Engineer: The target is the glycine cleavage system H protein from Planctomycetota.

Target sequence: MSDQATTRPDDRKYLKSHEWMKIDGDTALIGITDHAVDELCSGNEGDLVYCDLPEVGRLVEAGQTFGEIESVKAVADLNCPVDGEVVEVNAEIEDHLEILSRDPWNEGWMIRVRITGSIDESEMMDAAGYNAFVAE

Starting nanobody, numbered sequentially along the chain: ELQLVESGGGLVQAGGSLTVSCAASGRSSSKYPTGWSRQAPGKERELVAVISGNTGTSYADTVKGRFTISRDNAKNTLYLQMNSLKPEDTAMYYCAALDLWSFEVRYWGQGTQVTVSG

Predicted structure:
């Protein structure tokens, strides 16, 4: 593997829409991958211009858009992988979009959702599966 | 919010040509993959052409070689040039803006009718 220093974490699940989900008890922490950021920016950290995240208390459903992210050249929806209620939002993201380029995994989390139903993992991938998916 | 309004539909004879247009407002459509779907009577909607960025185009096999999608970013307008039209191309043509990652349609236009008489 040519880029072992930046391998994607194996403690979470990945979606085809490039969100990741890390389960923490009865909550899910949600963000986007390094690939998502690269696709929006083509490697230019200054290209992210806007991110809209929900307020605490918003009810969400799996497959529902929870927010959006915009670069100079593209806009994408942020898709929620679980049913639940937003209980925490990373207030740093809107004003410090460079966090997503620097560390999309730990600093770059976006929302925390209290899970209110069963999770359908049939369309989710582990890190190896996601690596194969984005290499296609 | 992005709004899409189609125009340019009409009646055309088989073998003829027609251009349909989609005016976008509220937001720049260039930041979305955008395209055209059609729905013939009694059929499901079919995505026939998509443009991503400036030059990334994709076409359904049924229209490849006959239809050309293009975009004028200064006018925030999407075009579909339809040549060598067949009666089978008769349909309501809808402009669509897609999500970058899921390819689900986020915004639909109202549609413009294209009728090809044999």
């Amino acid at each position: 593997m040519s880029d072992q220093a930046t391998t994607r974490p194996d403690d979470r699940k990945y979606l085809k829409s490039h969100e990741w989900m890390k389960i923490d008890g009865d909550t899910a922490l949600i963000g986007i991958t390094d690939h998502a950021v690269d696709e929006l920016c083509s490697g230019n950290e200054g290209d992210l211009v806007y991110c809209d995240l929900p307020e605490v208390g918003r009810l969400v459903e799996a497959g529902q858009t929870f927010g959006e992210i915009e670069s100079v050249k593209a806009v994408a929806d942020l898709n929620c992988p679980v049913d639940g209620e937003v209980v925490e939002v990373n207030a740093e993201i809107e004003d410090h979009l460079e966090i997503l380029s620097r560390d999309p995994w730990n600093e770059g989390w976006m929302i925390r959702v209290r899970i209110t139903g069963s999770i359908d993992e049939s369309e989710m991938m582990d890190a190896a599966g996601y690596n194969a998916f984005v290499a296609e | 919010e992005l709004q899409l309004v189609e125009s340019g539909g009409g009646l055309v004879q088989a073998g003829g040509s027609l251009t349909v247009s989609c005016a976008a407002s509220g937001r720049s459509s260039s930041k979305y993959p955008t395209g055209w779907s059609r729905q013939a009577p009694g059929k499901e909607r079919e995505l026939v052409a998509v443009i991503s960025g400036n030059t990334g185009t994709s076409y359904a096999d049924t229209v490849k070689g006959r239809f050309t999608i293009s975009r004028d970013n200064a006018k925030n307008t999407l075009y579909l040039q339809m040549n060598s039209l067949k009666p089978e191309d008769t349909a309501m043509y809808y402009c669509a803006a897609l999500d970058l990652w899921s390819f689900e349609v986020r915004y639909w236009g109202q549609g413009t009718q294209v009728t090809v008489s044999g």

Analyst: All structures and binding outcomes here are computed predictions, and none comes from an assay.

Engineer: Would Asp99Lys, in CDR3, leave the nanobody binding any differently from the starting design, our parent sequence?

Analyst: Yes, it is predicted to bind more weakly. The binder's Asp99 rests against the target's Asp77 and hydrogen-bonds to its backbone, despite their like charges. Lysine offers the opposite charge, yet the variant has no reliable pose. The backbone bond may matter more than the repulsion.

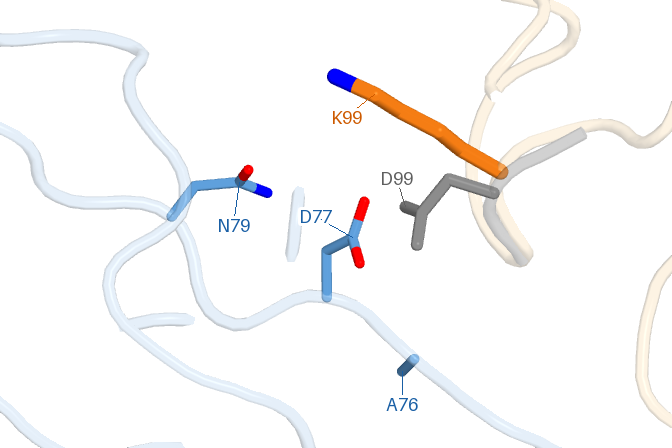
Asp99Lys near target Ala76, Asp77 and Asn79, with the old side chain gray, the new one orange and target residues blue. Throughout, dashed lines are the polar contacts of just the one model drawn; the discussion ignores those that don't recur across predictions.

Engineer: What consequence does Arg27Ile, in CDR1, have for binding?

Analyst: Essentially none is predicted. Arg27 forms a salt bridge with the target's Glu68, while isoleucine makes no lasting contact, so the bridge appears to contribute little. The parent sequence stays.

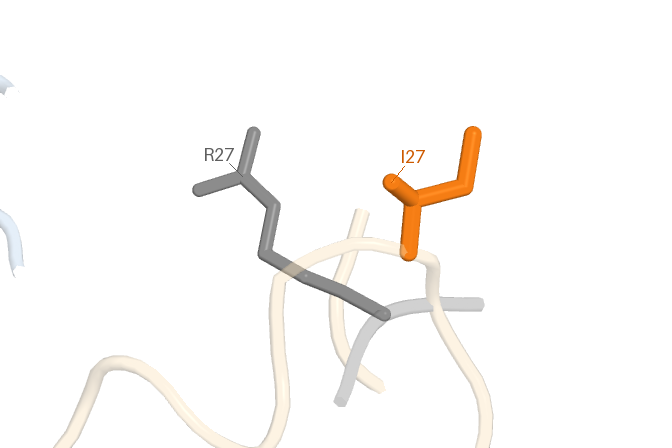
Arg27Ile, with the old binder laid onto the new pose.

Engineer: In which direction does Trp101Lys, in CDR3, push binding?

Analyst: Sharply downward, in the prediction. Trp101 lies against the target's Ser17, His18, Ala36, Leu40 and Ala76, and hydrogen-bonds to its Glu39. With lysine, no convincing pose emerges. A flexible, charged chain probably suits this partly nonpolar patch poorly.

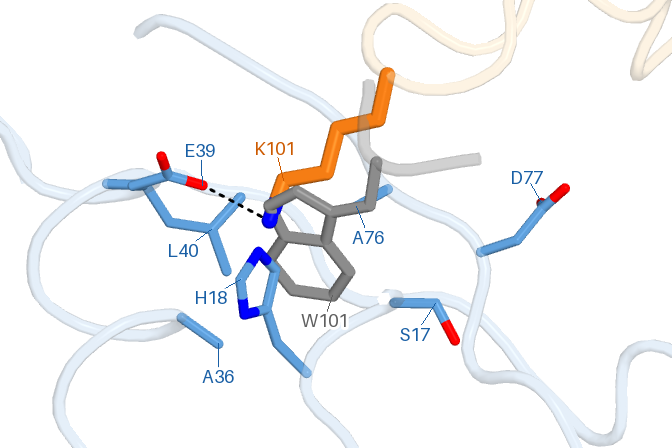
Trp101Lys among target Ser17, His18, Ala36, Glu39, Leu40 and Ala76.

Engineer: If we introduce Trp101Phe, should we expect the binder to improve?

Analyst: Yes, a large improvement is expected, and this variant becomes the parent sequence. Phenylalanine gives up the hydrogen bond to the target's Glu39 but keeps the same packing partners, while the binder's Leu100 gains contact with target Leu40. The smaller aromatic ring may fit more comfortably and let its neighbour settle in.

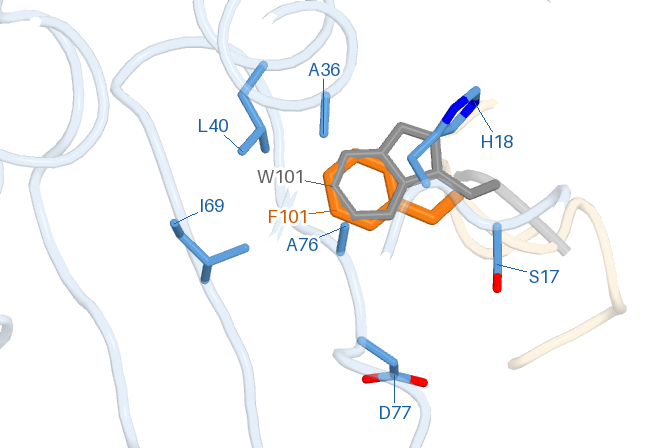
Trp101Phe among target Ser17, His18, Ala36, Leu40, Ile69 and Ala76.

Engineer: Would Lys31Gly, in CDR1, bind any differently from this parent sequence?

Analyst: Yes, predicted binding is far weaker. Lys31 makes a salt bridge with the target's Glu70, hydrogen-bonds to the backbone at Ser71 and Val75, and lies along Lys73 and Ala74. Glycine only grazes those last two. Other contacts rearrange, with the binder's Arg27 switching from target Glu68 to Glu70, but apparently cannot compensate. Glycine may also loosen the loop.

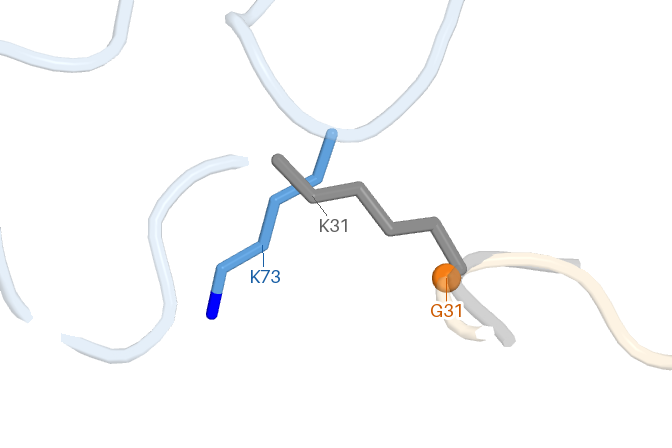
Lys31Gly near target Lys73, with the old binder laid onto the new pose.

Engineer: What does Asp99Ile do to binding?

Analyst: Modelled binding becomes much weaker, and the variant cannot be placed with confidence. Isoleucine removes the like charge beside the target's Asp77, but its nonpolar side chain cannot hydrogen-bond to the backbone there. That suggests aspartate's polar contact is worth keeping.

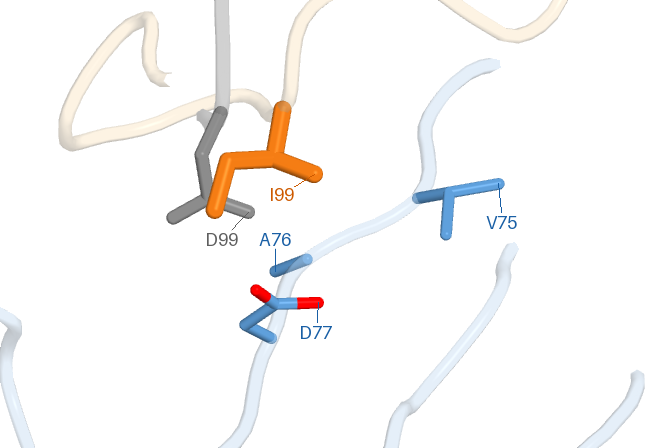
Asp99Ile beside target Val75, Ala76 and Asp77.

Engineer: Which way does Phe101Ile move binding?

Analyst: Steeply downward, by prediction. Phenylalanine spans the target patch from Ser17 and His18 to Ala36, Leu40 and Ala76, whereas isoleucine yields no dependable pose. Being hydrophobic seems insufficient here, and a broad, flat ring is probably what fits.

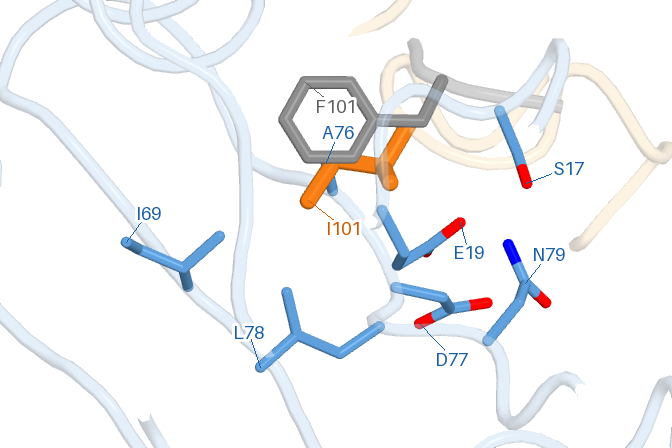
Phe101Ile laid onto the earlier design's pose, near target Ser17, Ile69, Ala76 and Asp77.

Engineer: Should we expect an improvement from Arg27Trp?

Analyst: No, expect no meaningful change. The salt bridge to the target's Glu68 goes, and tryptophan merely brushes Glu70. The binder's Arg106 also loses a bridge to Glu68, so pairing with that glutamate again looks dispensable. The edit is not carried forward.

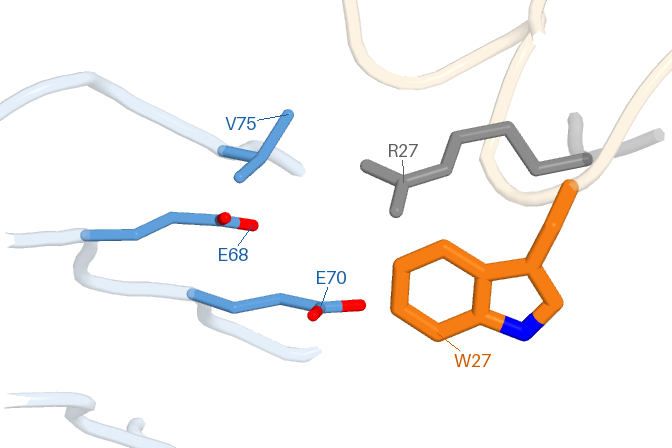
Arg27Trp near target Glu68, Glu70 and Val75.

Engineer: Would Ser30Gln, in CDR1, make the nanobody bind any differently?

Analyst: No, predicted binding is about the same. Either residue only skims the target's Lys73. The binder's Arg27 and Ser28 pick up polar contacts with target Glu70, and its Lys31 meets Val75, while its Arg106 loses the Glu68 bridge. These shifts bring no clear benefit, and Ser30 stays.

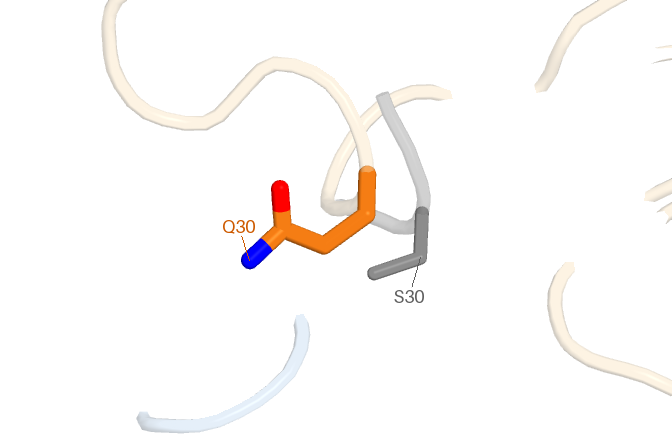
Ser30Gln on the binder.

Engineer: What consequence does Gly53Leu, in CDR2, have?

Analyst: Computed binding becomes stronger, making this variant the parent sequence. Glycine has no stable contact, while leucine reaches the target's Ala74, plausibly burying more nonpolar surface. In CDR1, Arg27 gains a salt bridge and Ser28 a hydrogen bond with target Glu70, and Lys31 bonds to the backbone of target Val72. These may contribute too, although the binder's Arg106 loses its bridge to Glu68.

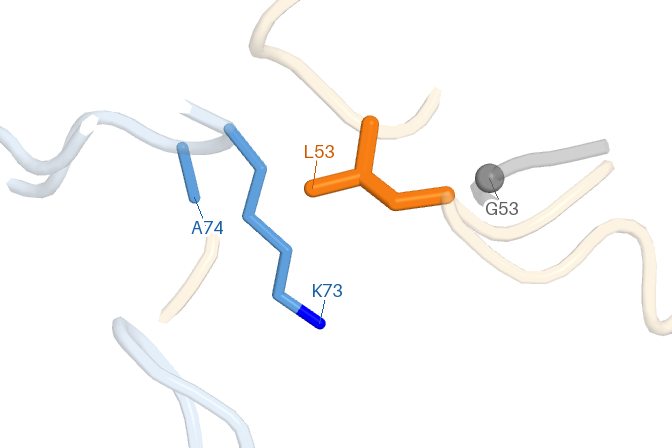
Gly53Leu beside target Lys73 and Ala74.

Engineer: In which direction does Lys31Val push binding?

Analyst: Downward, according to the prediction. Valine keeps the backbone-to-backbone hydrogen bond with the target's Val75 and still lies along Lys73 to Val75. It loses the Glu70 salt bridge and the bonds to the Ser71 and Val72 backbone, which likely need lysine's long reach and charged tip. The binder's Arg27, Ser28 and Tyr32 lose contacts as well.

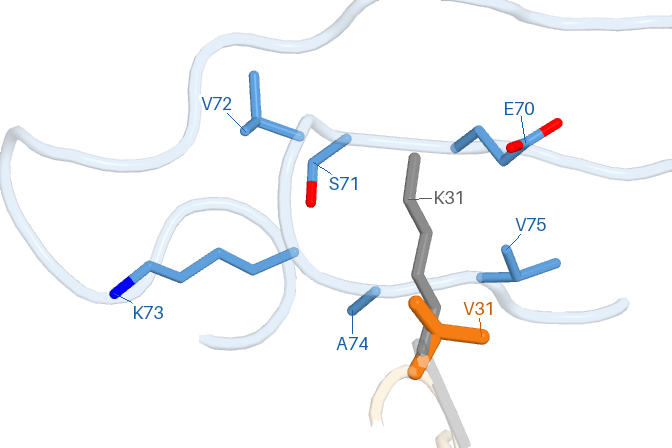
Lys31Val along target Glu70 to Val75.

Engineer: If we introduce Asp99His, should the binder improve?

Analyst: No, expect a large decline. Histidine still touches and hydrogen-bonds to the target's Asp77, but the bond to its backbone is gone. The binder's Phe101 trades target Leu40 for Glu39, and its Leu100 loses Glu39. The bulkier residue may shift CDR3, though these modest changes do not fully explain so large a drop.

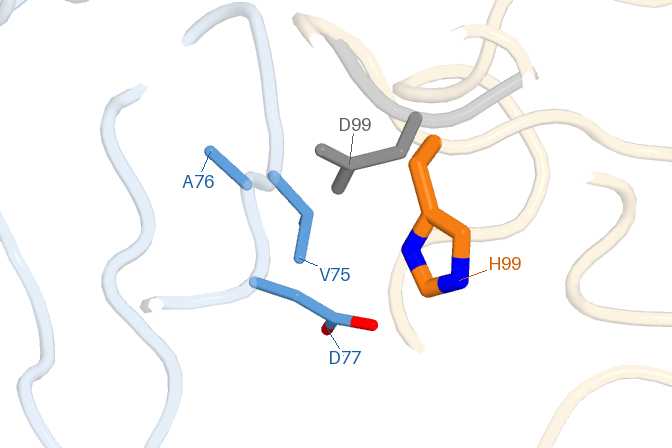
Asp99His beside target Val75, Ala76 and Asp77.

Engineer: Would Lys31Glu bind any differently from the parent sequence?

Analyst: Yes, it is modelled to bind more weakly. Glutamate retains the packing and backbone bond with the target's Val75, but puts a negative charge beside Glu70, probably turning attraction into repulsion. The bonds to target Ser71 and Val72 vanish, and the binder's Ser28 and Leu53 let go of Glu70 and Ala74, respectively.

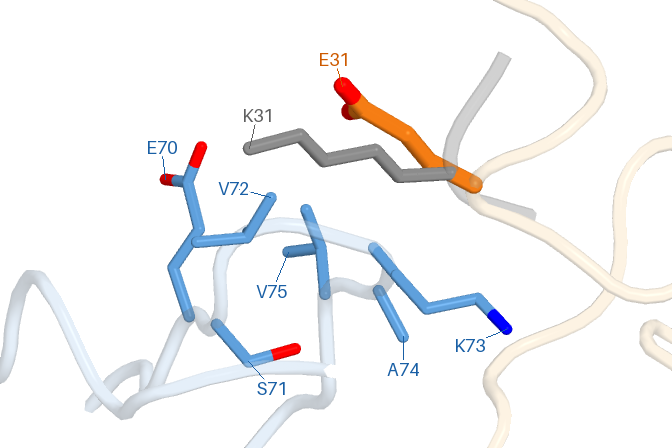
Lys31Glu along target Glu70 to Val75.

Engineer: What effect does Lys31Tyr have on binding?

Analyst: Predicted binding becomes weaker. Tyrosine covers the target's Lys73 to Val75 and hydrogen-bonds to the Val72 backbone, but lacks the Glu70 salt bridge and the bonds to Ser71 and Val75. The binder's Ser28 and Leu53 again lose their contacts. A polar ring seems no substitute for lysine's charged end.

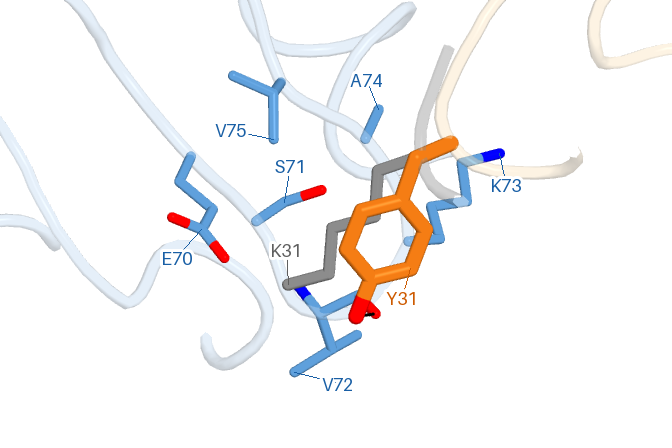
Lys31Tyr along target Glu70 to Val75.

Engineer: Which way does Ser28His, in CDR1, push binding?

Analyst: Upward, in the prediction, and the edit joins the parent sequence. Serine hydrogen-bonds to the target's Glu70, whereas histidine rests against both Glu70 and Val75. The binder's Phe101 also reaches target Ile69. This broader packing may outweigh the losses: binder Arg27 no longer bridges to Glu70, and Lys31 stops pressing against Glu70 and Val72, though its salt bridge remains.

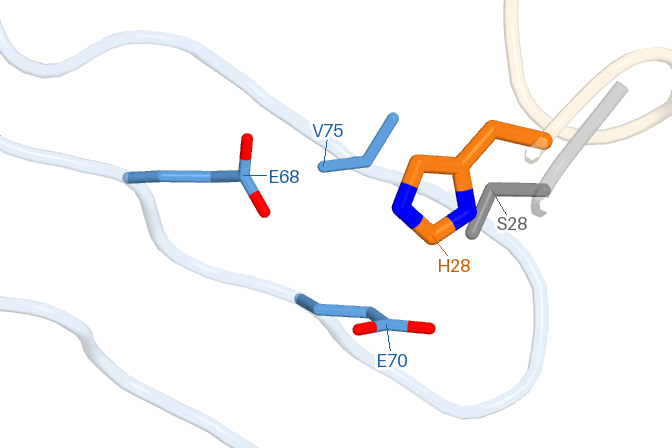
Ser28His near target Glu68, Glu70 and Val75.

Engineer: Which variant ranks best overall?

Analyst: Ser28His/Gly53Leu/Trp101Phe, which has a confidently modelled interface and is predicted to bind far better than the start.

Its sequence is: ELQLVESGGGLVQAGGSLTVSCAASGRHSSKYPTGWSRQAPGKERELVAVISLNTGTSYADTVKGRFTISRDNAKNTLYLQMNSLKPEDTAMYYCAALDLFSFEVRYWGQGTQVTVSG

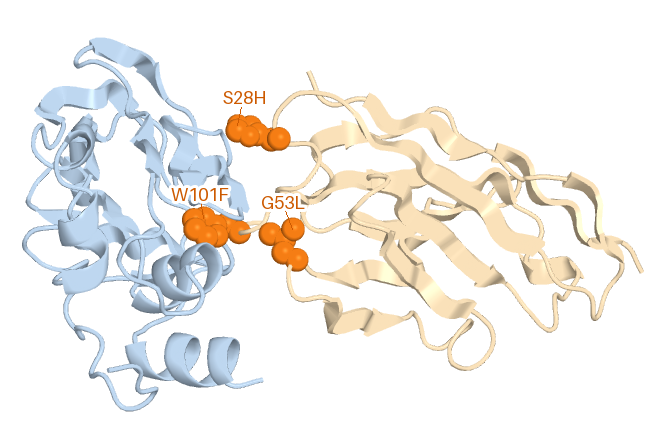
The whole final complex, with the target pale blue, the binder pale orange and the side chains of Ser28His/Gly53Leu/Trp101Phe as orange spheres.

Engineer: What does this target want from a binder?

Analyst: The predictions favor an interface carried by binder positions 101, 99 and 31. Position 101 needs an aromatic ring, preferably phenylalanine, against the target patch around His18, Ala36, Leu40 and Ala76. Position 99 does best with aspartate bonding to the backbone of target Asp77, despite the like charge. Position 31 favors lysine, which reaches target Glu70 and the nearby backbone.

Around that core, the predictions favor added packing, with leucine at 53 against target Ala74 and histidine at 28 against target Glu70 and Val75. Positions 27 and 30 appear indifferent to the edits tried. Avoid losing the ring at 101, removing the long positive side chain at 31, or replacing Asp99 merely because it faces another acid.